The target is an XRE-family helix-turn-helix transcriptional regulator from Comamonadaceae, or possibly one domain of it: MARHLPQESLSGNPQIRTLEDLGLTVRSARARGRLRIDDAAAFIGVSADMLSRLENGKPVTTDRLLKVLEGLGLEMLVVPKSQALRFRDAALRDSE

The starting binder is a nanobody, numbered sequentially rather than by an antibody scheme: QVQLVESGGGLVQAGGSLRLSCAASGRTSGILSMAWFRRAPGKEREFVAAINWRSGETYYTDSVKGRFTISRDHAKNTVSLQMNSLRPEDTAVYYCAAPFFNSDGNVPQISWGQGTRVTVSA

The site is largely helical and centres on target Phe43, which binder Ala35, Phe37, Ala97, Pro99 and Ile110 surround. The binder's CDR3 also reaches target Arg32, Leu35, Leu72 and Gly73, while its Arg45 and Glu57 form salt bridges with target Asp39 and Lys67, respectively. All structures are computed, and every effect described reflects a model's assessment of the interface, not a measurement. Each round makes a substitution in the parent, the best design so far.

## Round 1: Ser33Glu

Binder Ser33, in CDR1, hydrogen-bonds to the backbone of target Phe43. With glutamate in its place, the design ranks lower and is set aside. The variant cannot be placed reliably on the target, so a poor fit of the charge beside the aromatic ring is only a conjecture.

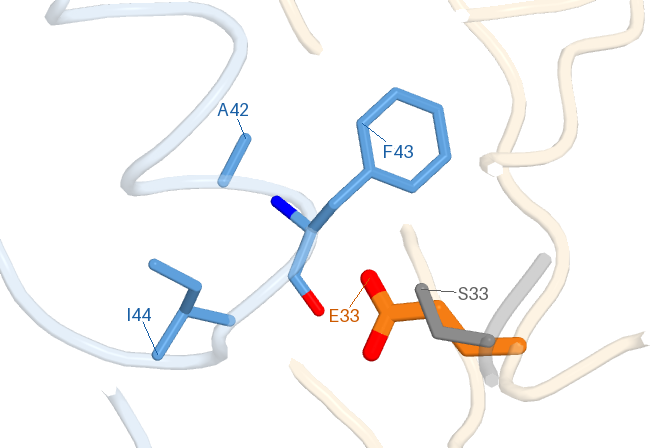
Ser33Glu, with the old side chain in gray, the new one in orange, and target Ala42, Phe43 and Ile44 in blue. These views use one predicted model apiece and draw its polar contacts as dashes; the text counts only contacts that most of the models share.

## Round 2: Ser33Ala

Ser33Ala removes the hydroxyl from the serine that bonds to target Phe43. The ranking is essentially unchanged, and the parent stays. Alanine only grazes Phe43, which suggests that the hydrogen bond contributes little.

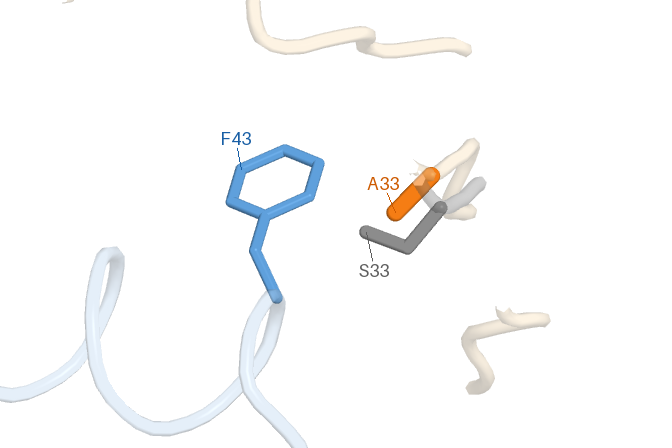
Ser33Ala beside target Phe43.

## Round 3: Gly105Leu

Gly105Leu adds a side chain at a CDR3 position that has no consistent target contact. The variant comes out far ahead in the prediction and becomes the parent. The backbone of Leu105 hydrogen-bonds to target Arg32, binder Asn52 bonds to target Glu70, and binder Leu32 shifts from target Gly71 to Leu72 and Gly73. Since the new side chain does not itself pack against the target, replacing a flexible glycine may help by restricting the loop to a suitable shape.

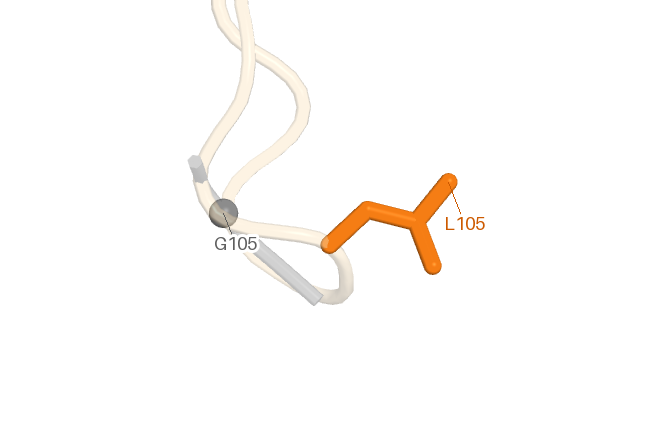
Gly105Leu, with the old binder superimposed on the new pose and no target residue near enough to draw.

## Round 4: Arg54Asn

In CDR2, Arg54Asn puts a short, neutral residue in place of an arginine that lies at the edge of contact with target Glu70. The two designs rank about equally, and arginine is retained. Asparagine is similarly peripheral, so the charge seems to matter little in this parent.

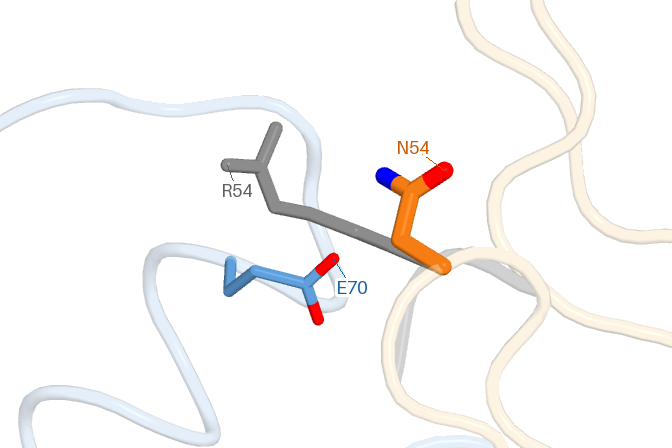
Arg54Asn near target Glu70.

## Round 5: Ala35Met

Ala35Met lengthens a CDR1 side chain that rests against target Phe43. The substitution is expected to reduce affinity greatly and is discarded. Methionine still meets Phe43, but binder Leu32 loses target Gly73. The space beside the ring probably accommodates a methyl group and little more.

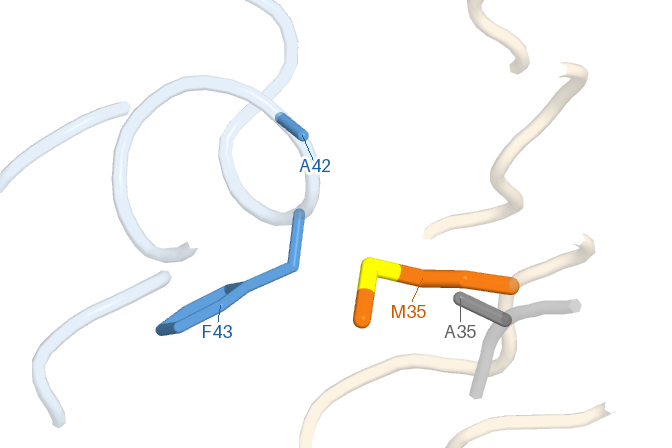
Ala35Met with target Ala42 and Phe43.

## Round 6: Ser33His

In the current parent, binder Ser33 only brushes target Phe43, and Ser33His introduces a ring there. This design falls behind in the prediction, so serine stays. Histidine packs against Phe43 and bonds to its backbone, and binder Phe37 gains target Asp39. However, binder Leu32 loses target Leu72, and binder Val107 loses target Gly33. The added bulk may buy local contact at the cost of the wider fit.

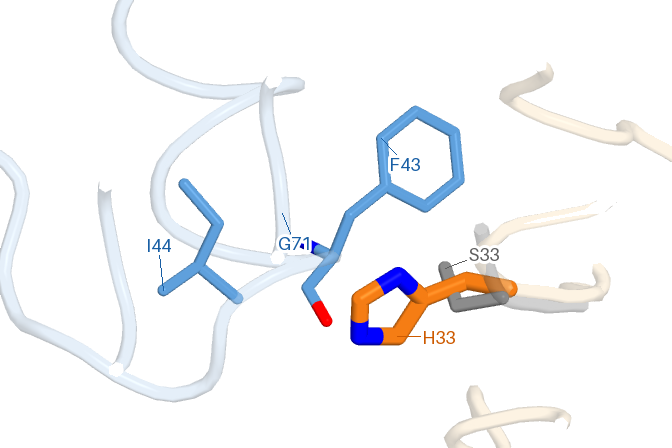
Ser33His with target Phe43, Ile44 and Gly71.

## Round 7: Pro99Leu

Pro99Leu replaces a CDR3 proline that lies against target Phe43. It is expected to enhance affinity and is carried forward alongside Gly105Leu. Leucine keeps the contact, while binder Ser33 now packs against Phe43 and regains its bond to that backbone. A larger, more adaptable aliphatic side chain plausibly seats the ring better, although relief of proline's backbone constraint could also contribute.

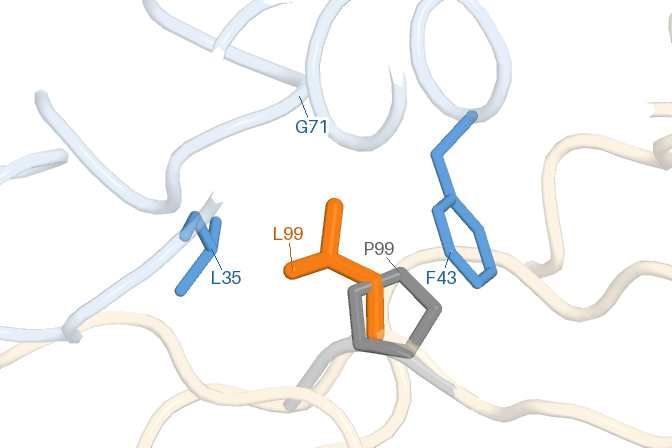
Pro99Leu with target Leu35, Phe43 and Gly71.

## Round 8: Leu105Ile

Leu105Ile moves the side-chain branch of the residue whose backbone bonds to target Arg32. The prediction puts the variant level with the parent, which is kept. The bond persists, consistent with the exact side-chain shape being unimportant here.

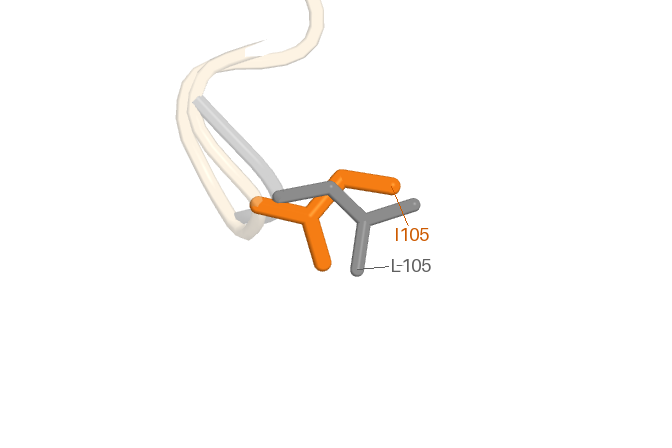
Leu105Ile, with no target residue close enough to be shown.

## Round 9: Ser33Lys

Ser33Lys places a long, cationic side chain where serine both touches target Phe43 and bonds to its backbone. The design ranks lower and is not adopted. Lysine bonds to the backbones of target Phe43 and Ile44, and binder Tyr59 gains bonds to the neighbouring target backbone. Meanwhile, binder Leu32 leaves target Leu72 and Gly73, and binder Glu57 loses its salt bridge to target Lys67. Glutamate, histidine and lysine all fare worse than serine, which points to size more than charge.

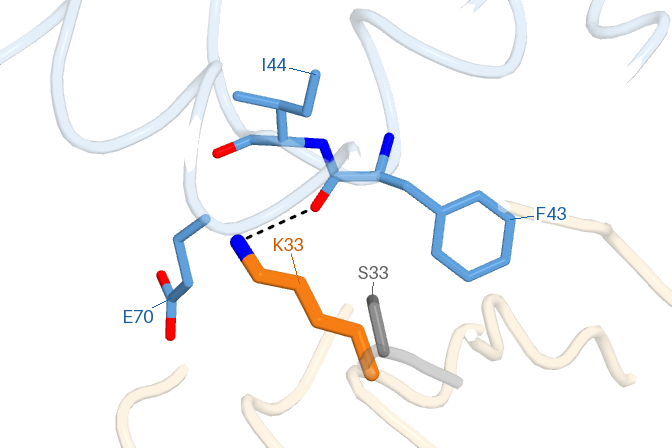
Ser33Lys with target Phe43, Ile44 and Glu70.

## Round 10: Val107Lys

Binder Val107, in CDR3, lies against target Arg32 and Gly33. Val107Lys leaves predicted affinity about the same, and the parent stands. Lysine keeps both contacts, while binder Pro108 trades target Leu72 for Gly33. Its methylene groups may supply the packing while its charge stays in solvent.

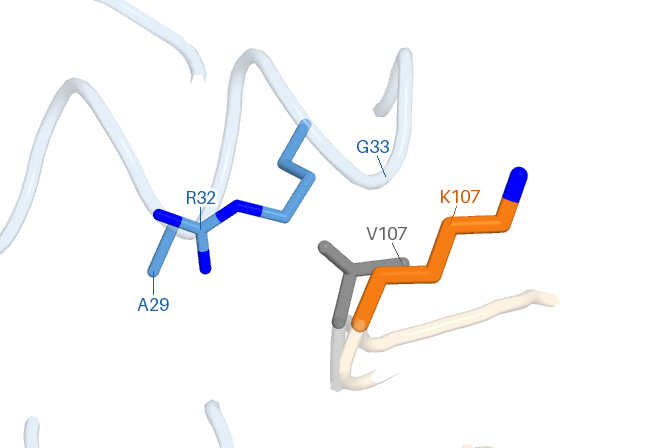
Val107Lys with target Ala29, Arg32 and Gly33.

## Round 11: Val107Ile

Val107Ile slightly enlarges the same valine facing target Arg32 and Gly33. Neither design comes out clearly ahead, so valine remains. Isoleucine touches the same residues, and its extra carbon apparently finds nothing useful to fill.

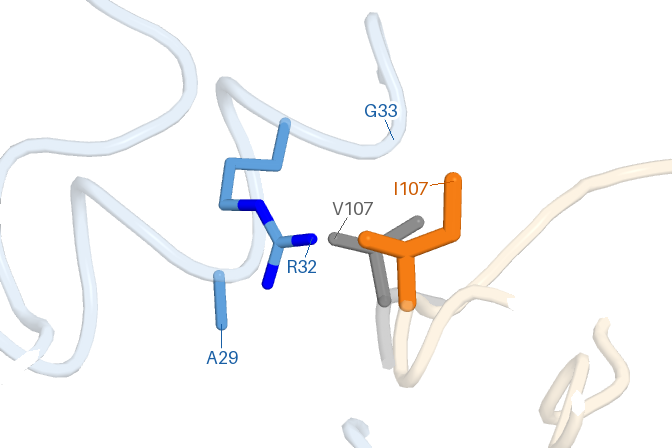
Val107Ile beside target Ala29, Arg32 and Gly33.

## Round 12: Ala50Tyr

Ala50Tyr puts a large aromatic group in CDR2, where alanine scarcely reaches target Ala42 and Phe43. The variant comes out far behind in the prediction and is dropped. Tyrosine contacts target Phe43, Ile44 and Gly45 and bonds to the Ile44 backbone. Binder Tyr59 loses its own bond to that backbone, binder Ser33 its packing with Phe43, and binder Arg54 the salt bridge it makes to target Glu70 in this parent. The ring probably wedges into too small a space and displaces its neighbours.

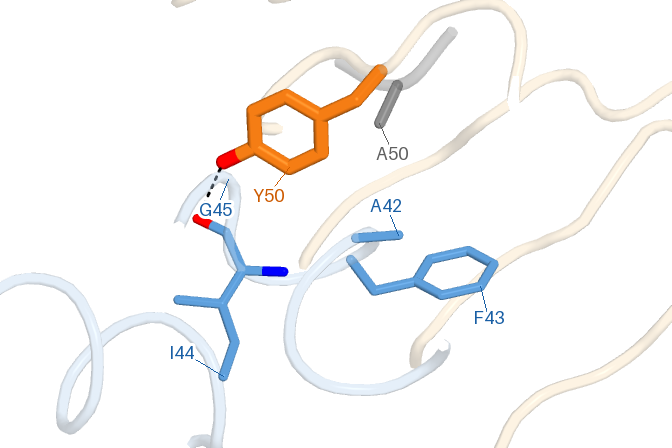
Ala50Tyr with target Ala42, Phe43, Ile44 and Gly45.

## Round 13: Glu57Asp

Glu57Asp shortens the CDR2 side chain that pairs with target Lys67. No appreciable change in affinity is expected, and glutamate is kept. Aspartate has no lasting target contact, and binder Tyr59 loses its bond to the backbone of target Ile44. The salt bridge thus seems dispensable, as ion pairs exposed to water often are.

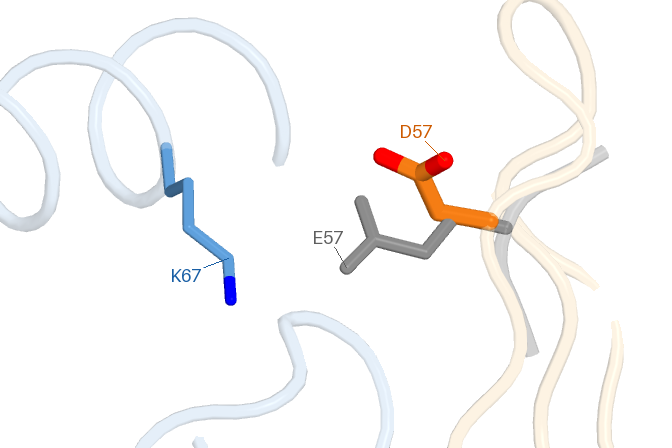
Glu57Asp near target Lys67.

## Round 14: Ser33Ala

Ser33Ala is now made in a parent whose serine both packs against target Phe43 and bonds to its backbone. The variant ranks alongside the parent, which is retained. Alanine preserves the packing without the bond, supporting the view that small size matters more than the hydroxyl.

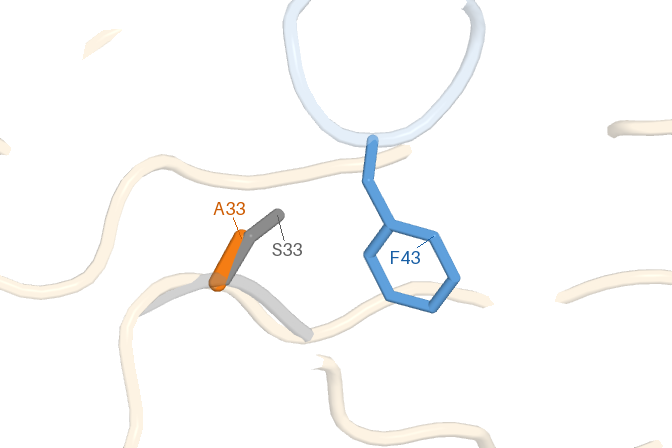
Ser33Ala with target Phe43.

## Round 15: Leu32Asn

Leu32Asn brings a polar amide to the CDR1 position that covers target Leu72 and Gly73. The prediction is about even, and leucine stays. Asparagine only skims target Glu70 and Gly71, while binder Leu99 gains target Gly71 and binder Pro108 gains target Gly33. Binder Ser33 and Tyr59 stop packing against target Phe43 and Lys67, respectively, and binder Leu105 loses its bond to target Arg32. The gains may offset the losses, but the contacts do not clearly explain the result.

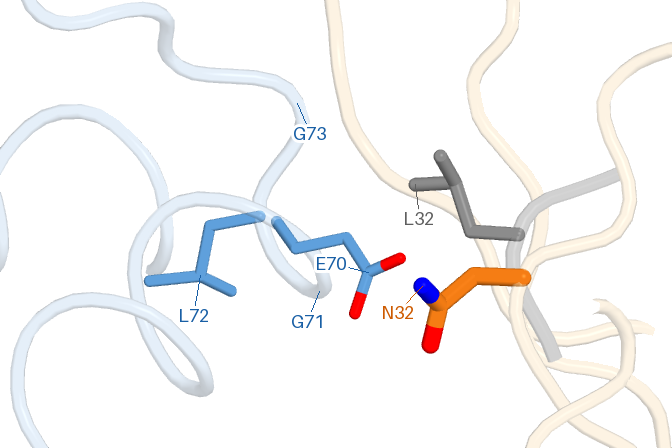
Leu32Asn with target Glu70, Gly71, Leu72 and Gly73.

## Round 16: Val107Leu

Val107Leu extends the side chain resting on target Arg32 and Gly33. The design ranks much as the parent does and is not taken forward. Leucine retains only the Arg32 contact, suggesting that this position needs no precise fit.

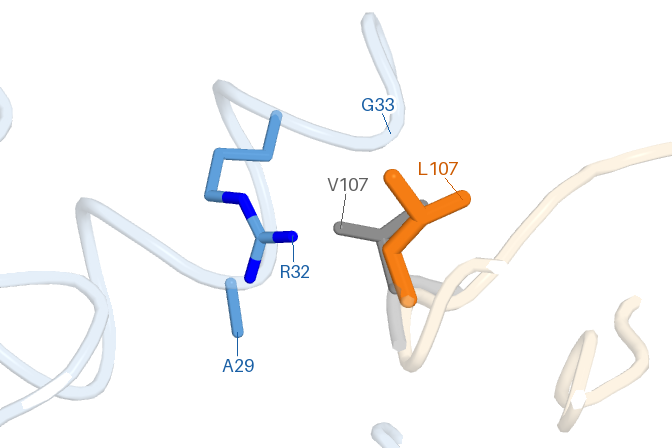
Val107Leu with target Ala29, Arg32 and Gly33.

## The resulting design

The best design carries Gly105Leu and Pro99Leu, ranks far higher than the starting nanobody, and has a confidently predicted interface: QVQLVESGGGLVQAGGSLRLSCAASGRTSGILSMAWFRRAPGKEREFVAAINWRSGETYYTDSVKGRFTISRDHAKNTVSLQMNSLRPEDTAVYYCAALFFNSDLNVPQISWGQGTRVTVSA

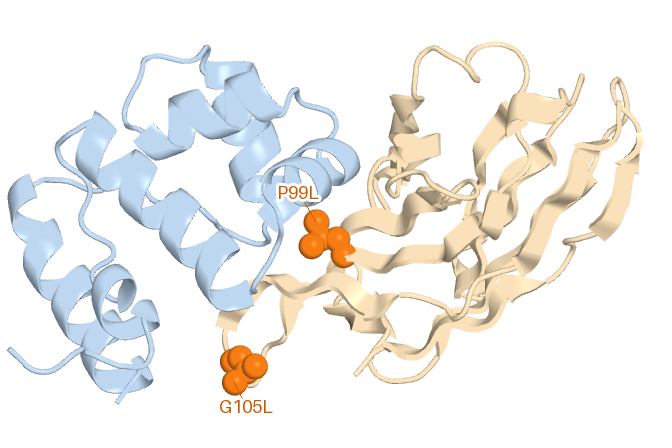
The final complex, with the target in pale blue, the binder in pale orange, and the Pro99Leu and Gly105Leu side chains as orange spheres.

Against this target, the predictions favor a close hydrophobic enclosure of its Phe43, built from binder Ala35, Phe37, Ala97, Leu99 and Ile110, with leucine preferred to proline at position 99. They also favor leucine over glycine at binder position 105, where isoleucine serves about equally well, probably by shaping CDR3 near target Arg32. Binder Tyr59 covers target Ile44, Gly45 and Lys67, and binder Pro108 meets target Ala29, Leu35 and Leu72, although no round tests either position.

The surrounding contacts appear more tolerant. Binder position 107 accepts valine, isoleucine, leucine or lysine, and Leu32Asn, Arg54Asn and Glu57Asp each make little predicted difference. What the predictions disfavor is bulk at the small binder residues beside target Phe43: position 33 does best with serine or alanine, and positions 35 and 50 with alanine, among the residues tried. The larger side chains tested there rank lower even when they add contacts of their own.